# Editing a minibinder against the Doc toxin

The binder covers a mostly helical surface of the bacterial toxin Doc (death on curing protein), where charged and nonpolar side chains lie side by side. The binder itself is a helical miniprotein of 87 residues.

Target sequence: MKVIYTEQSLDSLEESLHFLIEEQELPLEKVLAIKTQLLDRADSLVTYSKTGQIEEYLEHLDKEHRRLIEGYFKIIYRIEGELIYITDFFDTRQNPEKMKG

Starting binder: MSKEDVEKYLELIESEGHINDIGKIVKIEKDVKEPFKNLSEDIKKEIMSNFRRFMLRVSDPRTISPEEAKKEAEKFLKKVKELLKKQ

Folding the sequences together gives this model.
Amino acid sequence: MKVIYTEQSLDSLEESLHFLIEEQELPLEKVLAIKTQLLDRADSLVTYSKTGQIEEYLEHLDKEHRRLIEGYFKIIYRIEGELIYITDFFDTRQNPEKMKG
Amino acid sequence: MSKEDVEKYLELIESEGHINDIGKIVKIEKDVKEPFKNLSEDIKKEIMSNFRRFMLRVSDPRTISPEEAKKEAEKFLKKVKELLKKQ
């Protein structure tokens, strides 16, 4: 199994982390720790790929998107053969309509 | 702290490629803040905002290639030089 970070997921992550720094004024060190924790949690899927529950909000996409919970974030992913695509790092304090599959 | 000192810190960042050590990142943030403490608050805020965005971009090799990280460092340095001219 191999974890692949999609460009979409990395863009979402950067946007959310930037919001934490600029709008919520969290210290940079804390925000970078959050980034590391999210990436480490996503990487753990190489061993435990089916640990995440099905993400009900994305069921309409019909690709069996799953989620892990880490702090205020959902790590959204789907399994395709030996590949695990991370499709979003979604801040759950946002409107769920912004969640990406 | 002089322009020369800031360029030294930015050169160090550029030579490291990726910066994965949060302790180093915190130290670099402090060191960048010191040379700009005597600038206007608006210019200082903009420099530090660009620095934090830069650090977010380059902080983990899983999210950026070494080549892209060097380009980000160059972009940040160019932006700082532009902002210093506005002072």

All structures and outcomes here are computed rather than measured, with each effect judged from a predicted interface. Each mutant is made from and compared with the incumbent, the best design so far. Target residues are marked as Doc's; all others belong to the binder.

## Mutant 1

Is R52M with L56K expected to be affinity-enhancing, affinity-reducing or affinity-neutral?

Prediction: Affinity-reducing. The starting design stays.

L56 lies against Doc's L17, H18, I21 and L28. Lysine gains a salt bridge to Doc's E14 but leaves Doc's L28, while position 52 trades Doc's I21 for that same leucine. The binder shifts, and S49 and R53 lose their hydrogen bonds. A charge may suit this largely nonpolar patch poorly, though either edit could be responsible.

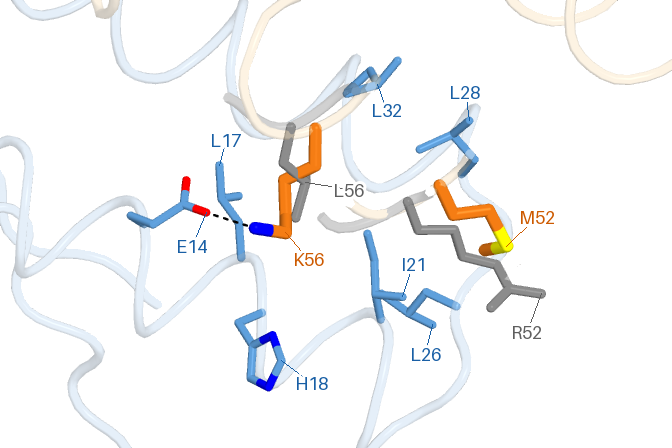
L56K and R52M near Doc's E14, L17, H18, I21 and L28, with old side chains gray, new ones orange and target residues blue. Throughout, dashed lines are the polar contacts of just the one model drawn; a bond that most other predictions lack is treated as absent in the text.

## Mutant 2

How do R53H and T63Y alter the way the binder recognises Doc?

Prediction: Recognition worsens, so neither is kept.

Histidine retains the hydrogen bond to Doc's H18 and adds one to Doc's E22. Tyrosine reaches Doc's Y5 and D43 but abandons threonine's contacts with Doc's L10, K35 and L39. The new contacts apparently do not compensate for what is replaced.

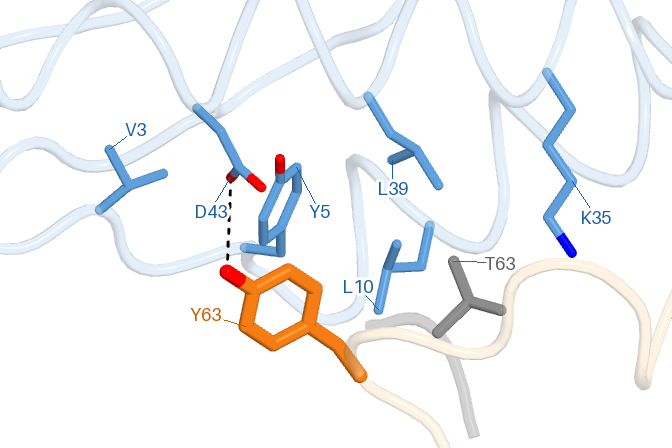
T63Y among Doc's Y5, L10, K35, L39 and D43.

## Mutant 3

Hypothetically, would D21E and R57K make binding worse or better?

Prediction: Neither better nor worse. The incumbent stands.

Position 21 makes no lasting contact with either side chain. Lysine at 57 preserves arginine's packing and salt bridge with Doc's E14, suggesting that either positive residue serves at this stage.

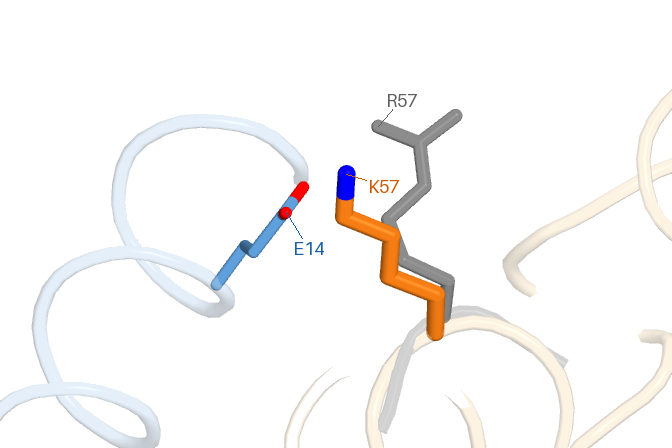
R57K beside Doc's E14.

## Mutant 4

Is V26R expected to leave Doc bound more firmly than the incumbent does?

Prediction: Yes, more firmly. V26R is carried forward.

Valine merely rests against Doc's E29, whereas arginine forms a salt bridge with it. The binder's own E29 now lies near that acid too, so the added positive charge may also offset their repulsion.

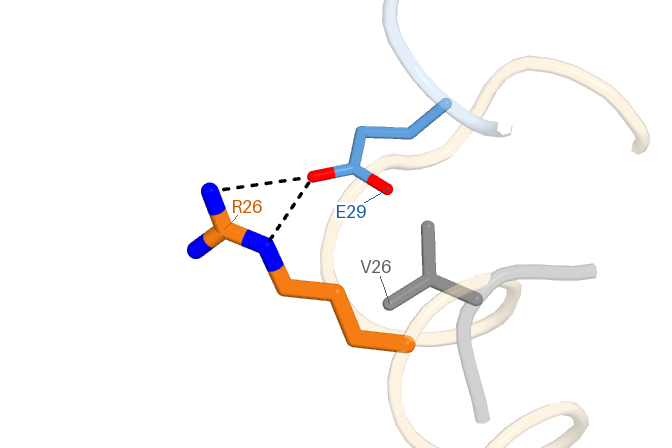
V26R beside Doc's E29.

## Mutant 5

M48K with D60N: keep or toss, on predicted binding?

Prediction: Toss; binding worsens.

Position 48 has no stable contact before or after, and N60 touches Doc's L39 just as aspartate does. Elsewhere, I22 and I25 lose touch with Doc's E29. Contacts at the edited positions do not explain the decline.

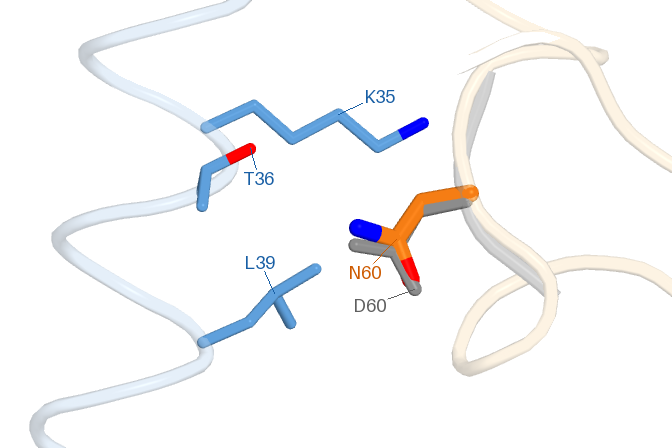
D60N near Doc's K35, T36 and L39.

## Mutant 6

How would you categorise the modelled effect of R26L, R52Y and R62L on affinity?

Prediction: Strongly affinity-reducing. The set is discarded.

The leucines still touch the target, but the salt bridges from R26 to Doc's E29 and from R62 to Doc's D40 and D43 disappear. Y52 keeps arginine's contacts with Doc's I21 and L28. Lost charge pairing is the likeliest cause.

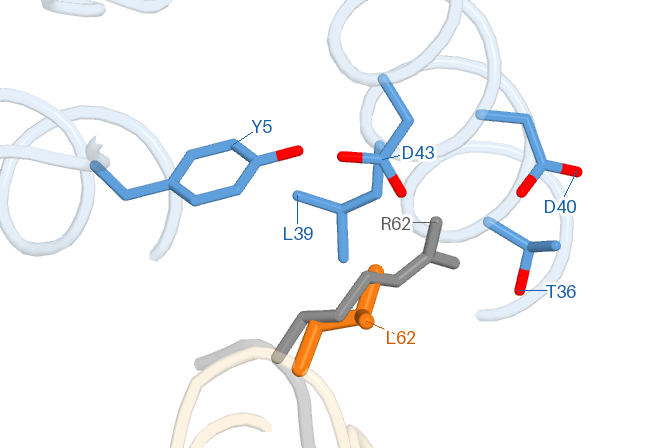
R62L near Doc's Y5, L39, D40 and D43.

## Mutant 7

What do S2L, P35L and R52Y do to recognition of Doc?

Prediction: Recognition improves. All three enter the incumbent.

Positions 2 and 35 lie outside the interface. On helix 3, Y52 covers Doc's I21 and L28 as arginine does, and an aromatic ring plausibly suits these nonpolar partners better. Nearby, S49 gains hydrogen bonding to Doc's H18, and R53 gains a salt bridge to Doc's E15. No single edit can claim the gain.

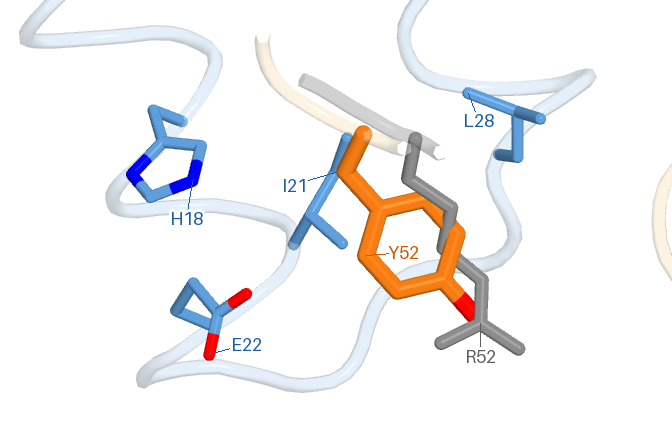
R52Y near Doc's H18, I21, E22 and L28.

## Mutant 8

Would I22Y, R53L and M55R be expected to make a worse binder or a better one?

Prediction: Worse. The incumbent is unchanged.

Y22 adds contact with Doc's A33. Leucine at 53 still touches the target but forfeits the salt bridges to Doc's E14 and E15 and the hydrogen bond to Doc's H18. R55 replaces methionine with a charged residue against Doc's nonpolar L28. Either mismatch could contribute.

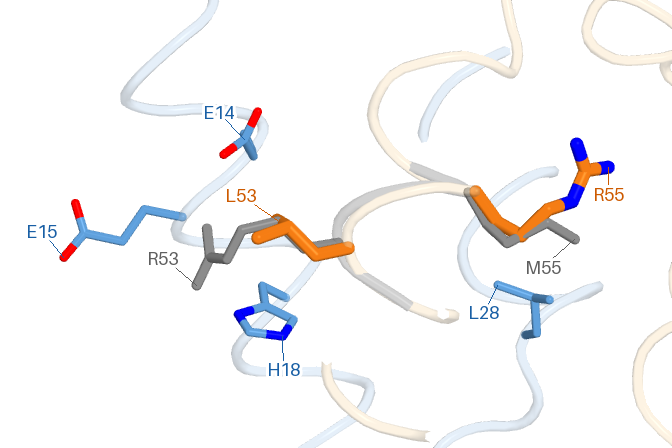
R53L and M55R near Doc's E14, E15, H18 and L28.

## Mutant 9

Does M55I give a firmer modelled hold on Doc than the incumbent has?

Prediction: No, about equally firm. M55 stays.

Isoleucine keeps methionine's contact with Doc's L28 and adds Doc's L32, while R26 and R57 lose some packing. Either nonpolar side chain seems adequate.

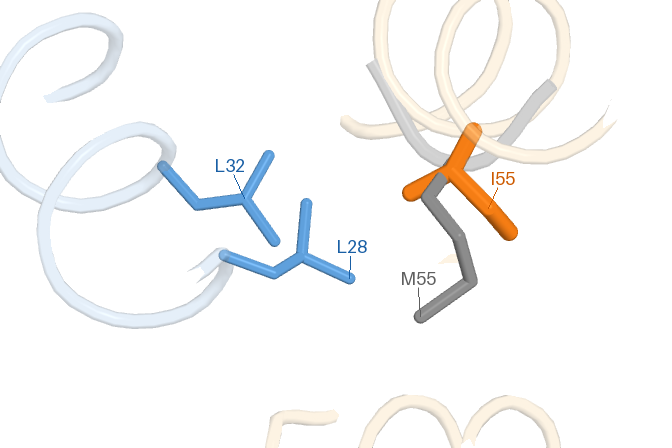
M55I beside Doc's L28 and L32.

## Mutant 10

E14K with I28F: keep or toss, going by computed binding?

Prediction: Keep both; binding improves.

Neither position, on helices 1 and 2 respectively, engages Doc consistently before or after, so the contacts leave this gain unexplained. Swapping an acid for a base might favor approach to this acidic surface, and phenylalanine might alter the binder's internal packing, but both ideas are conjecture.

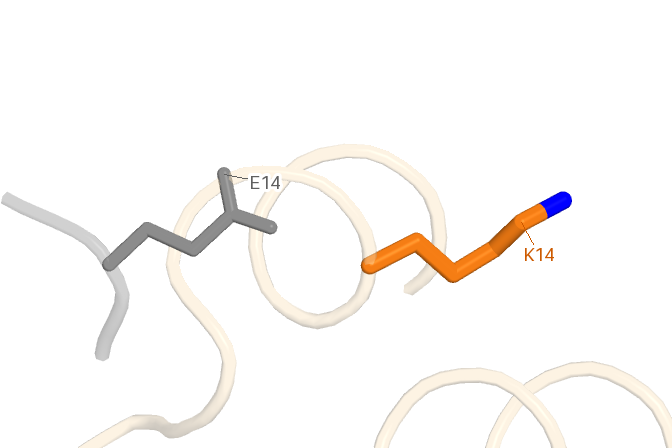
The binder's E14K, with the old binder laid onto the new pose and no target residue close enough to draw.

## Mutant 11

Should M55I with E68S be classed as enhancing, reducing or neutral for predicted affinity?

Prediction: Affinity-neutral. Neither is adopted.

Isoleucine again extends contact from Doc's L28 to Doc's L32, which S59 stops touching. Position 68, on helix 4, stays clear of the interface. The result agrees with M55I alone.

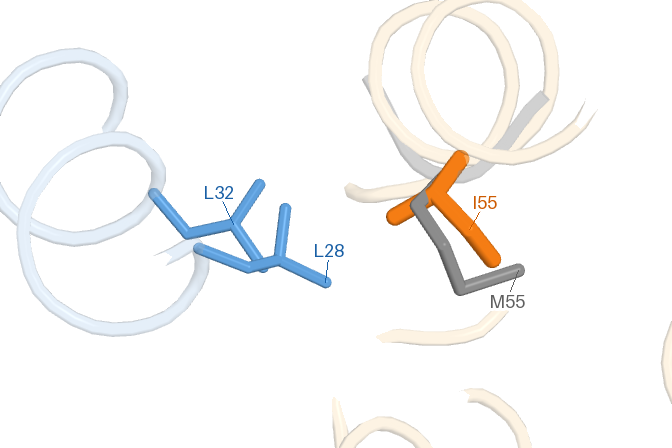
M55I with Doc's L28 and L32.

## Mutant 12

How do M1G, L12I and E72R change recognition of the target?

Prediction: Recognition improves, making this mutant the incumbent.

Positions 1 and 12 make no lasting contact, and position 72 goes from none to just grazing Doc's E14. However, R57 gains salt bridges to Doc's E7 and D11. Reversing a negative charge near these acids may help, although E72R is not tested alone.

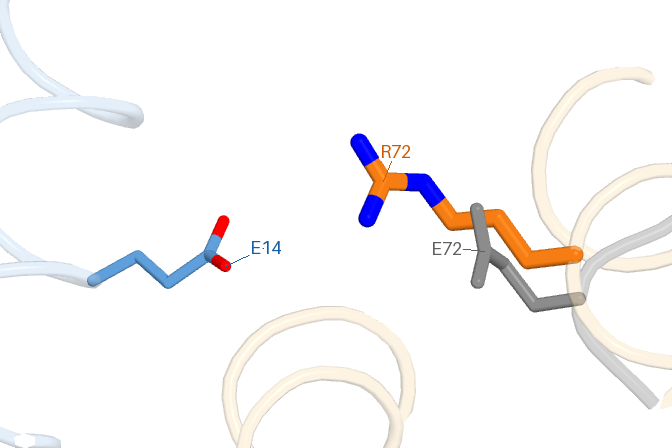
E72R near Doc's E14.

## Mutant 13

In theory, would E29F, S49L and R72N make binding worse or better?

Prediction: Far worse. None is retained.

The binder's E29 touches Doc's L28, but phenylalanine does not. L49 cannot reproduce serine's side-chain hydrogen bond to Doc's H18, and N72 loses the faint contact with Doc's E14. Unedited R53 also exchanges its polar bonds to Doc's E14, E15 and H18 for a salt bridge to Doc's E22. Disruption of this network may explain the large drop.

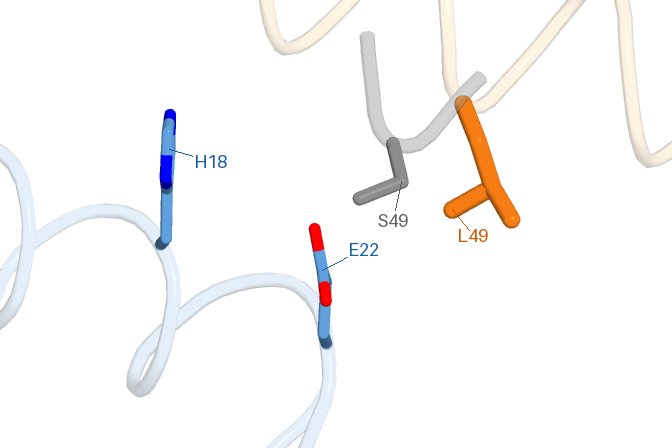
S49L near Doc's H18 and E22.

## Mutant 14

With T63I, would you expect Doc to be held more firmly than before?

Prediction: No, about as firmly. T63 remains.

In the loop after helix 3, isoleucine loses threonine's hydrogen bond and packing with Doc's K35, keeps Doc's L10 and L39, and adds Doc's Y5. The hydrogen bond seems dispensable, or else the new packing offsets it.

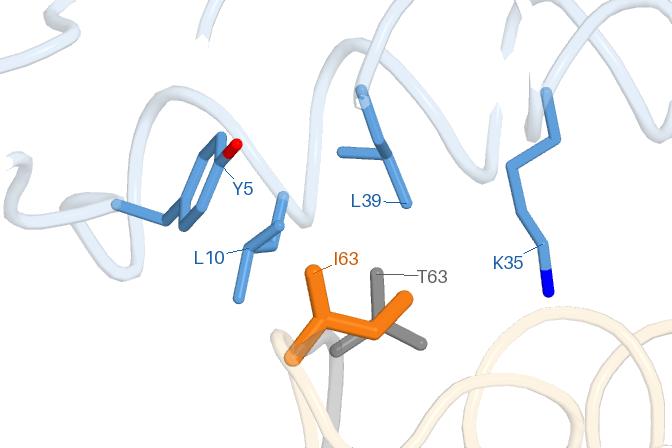
T63I among Doc's Y5, L10, K35 and L39.

## Mutant 15

R53Y, M55W and R72N: keep or toss, for expected binding?

Prediction: Toss; binding worsens sharply.

Y53 still lies against Doc's H18 but loses that hydrogen bond and the salt bridges to Doc's E14 and E15. Tryptophan covers Doc's L28 and L32, whereas methionine now only skims the target. N72 no longer grazes Doc's E14, and R57 releases Doc's E7. Added bulk appears a poor exchange for charge pairing.

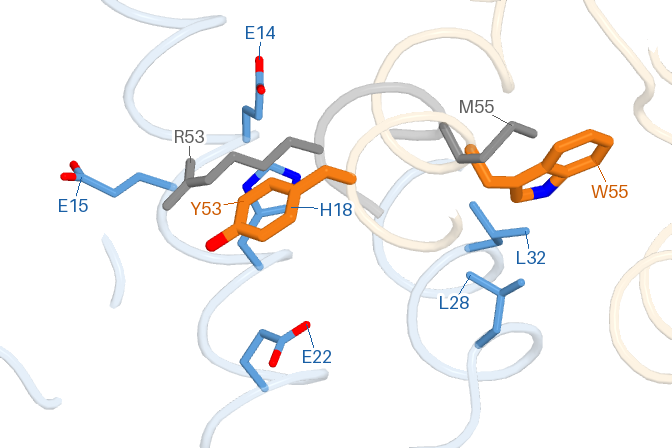
R53Y and M55W near Doc's E14, E15, H18, L28 and L32.

## Mutant 16

Which category of predicted affinity change fits R53V, R57H and S59D?

Prediction: Affinity-reducing. The incumbent holds.

D59 turns serine's hydrogen bond with Doc's K35 into a salt bridge. Meanwhile, V53 only touches Doc's H18 and H57 only Doc's E14, so the bridges to Doc's E7, D11, E14 and E15 vanish. Those losses probably outweigh the new pairing.

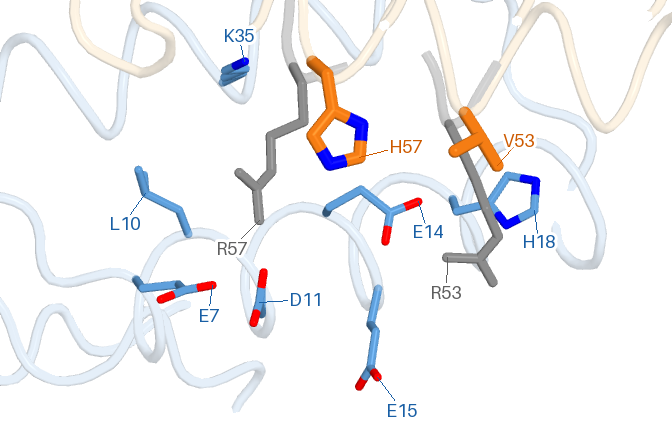
R57H and R53V near Doc's E7, D11, E14, E15 and H18.

## Mutant 17

How does recognition of Doc respond to R57Y and D60M?

Prediction: Recognition worsens, and both are dropped.

Tyrosine hydrogen-bonds to Doc's D11 and touches Doc's E14, but cannot form arginine's salt bridges. M60 only brushes Doc's L39, which aspartate rests against, and S59 and T63 lose their hydrogen bonds to Doc's K35. Either edit may be costly.

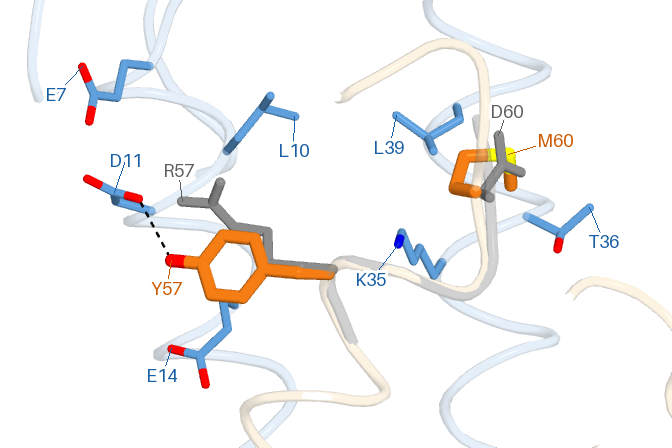
R57Y and D60M near Doc's E7, D11, E14, K35 and L39.

## Mutant 18

Suppose the binder carries R53H, R62M and T63Q: is modelled binding worse or better?

Prediction: Much worse. The incumbent stays.

H53 hydrogen-bonds to Doc's E14 and H18 but makes no salt bridges. M62 disengages, giving up Doc's Y5, L39, D40 and D43. Q63 exchanges Doc's K35 for Doc's Y5, as the tolerated T63I does, so suspicion falls mainly on the missing arginines.

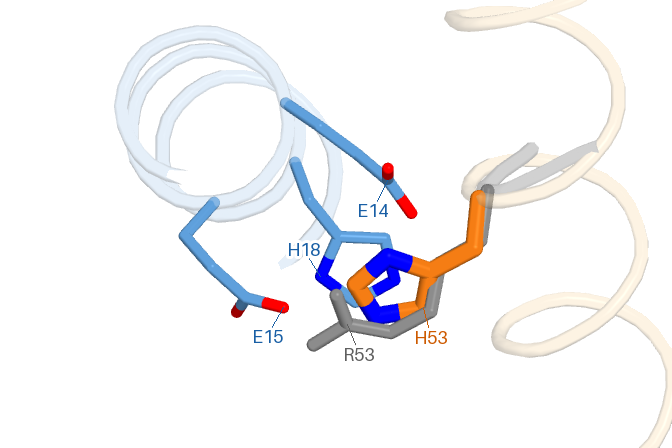
R53H beside Doc's E14, E15 and H18.

## Mutant 19

Do L56N and T63I leave Doc more firmly bound in the prediction?

Prediction: No, less firmly. Neither is carried forward.

Leucine spans Doc's E14, L17, H18 and I21. Polar asparagine retains only Doc's L17 and the backbone hydrogen bond to Doc's K35. I63 again loses threonine's bond to that lysine. Because T63I alone is neutral in this incumbent, lost packing at 56 is the likely cause.

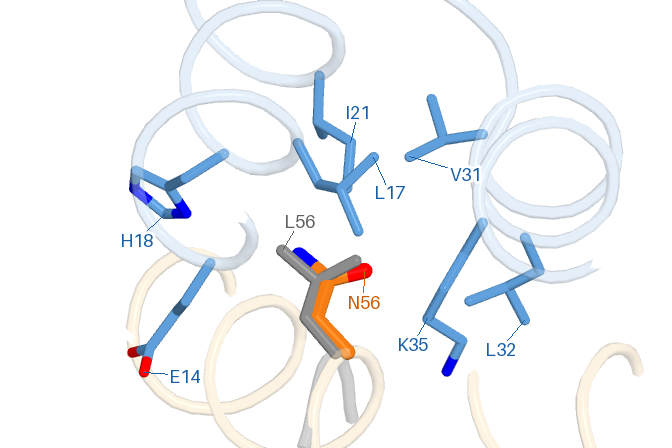
L56N among Doc's E14, L17, H18, I21 and K35.

## What Doc wants from a binder

The best design is mutant 12, which has a confidently modelled interface and is predicted to bind far better than the start. It carries M1G, S2L, L12I, E14K, V26R, I28F, P35L, R52Y and E72R.

Final binder: GLKEDVEKYLEIIKSEGHINDIGKIRKFEKDVKELFKNLSEDIKKEIMSNFYRFMLRVSDPRTISPEEAKKRAEKFLKKVKELLKKQ

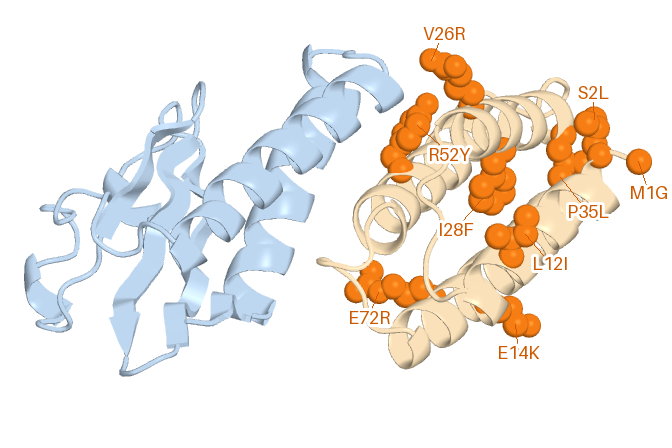
The final complex, with Doc pale blue, the binder pale orange and side chains that differ from the start as orange spheres.

Above all, the predictions favor positive side chains facing Doc's acids: R26 at Doc's E29, R53 at Doc's E14 and E15, R57 at Doc's E7, D11 and E14, and R62 at Doc's D40 and D43. Only the benefit of R26 is isolated; the others are inferred from combined edits. Lysine serves at 57 in the starting design, and R72 may help from the periphery.

Between these charges, the predictions favor nonpolar packing, with L56 against Doc's L17 and I21 and Y52 against Doc's I21 and L28. A small hydrogen-bonding residue at 49 appears to suit Doc's H18. Positions 55 and 63 accept isoleucine without gain.

The predictions disfavor designs that put a charged or polar residue at 56, replace D60, or trade the salt-bridging arginines for uncharged side chains, even when new contacts form elsewhere.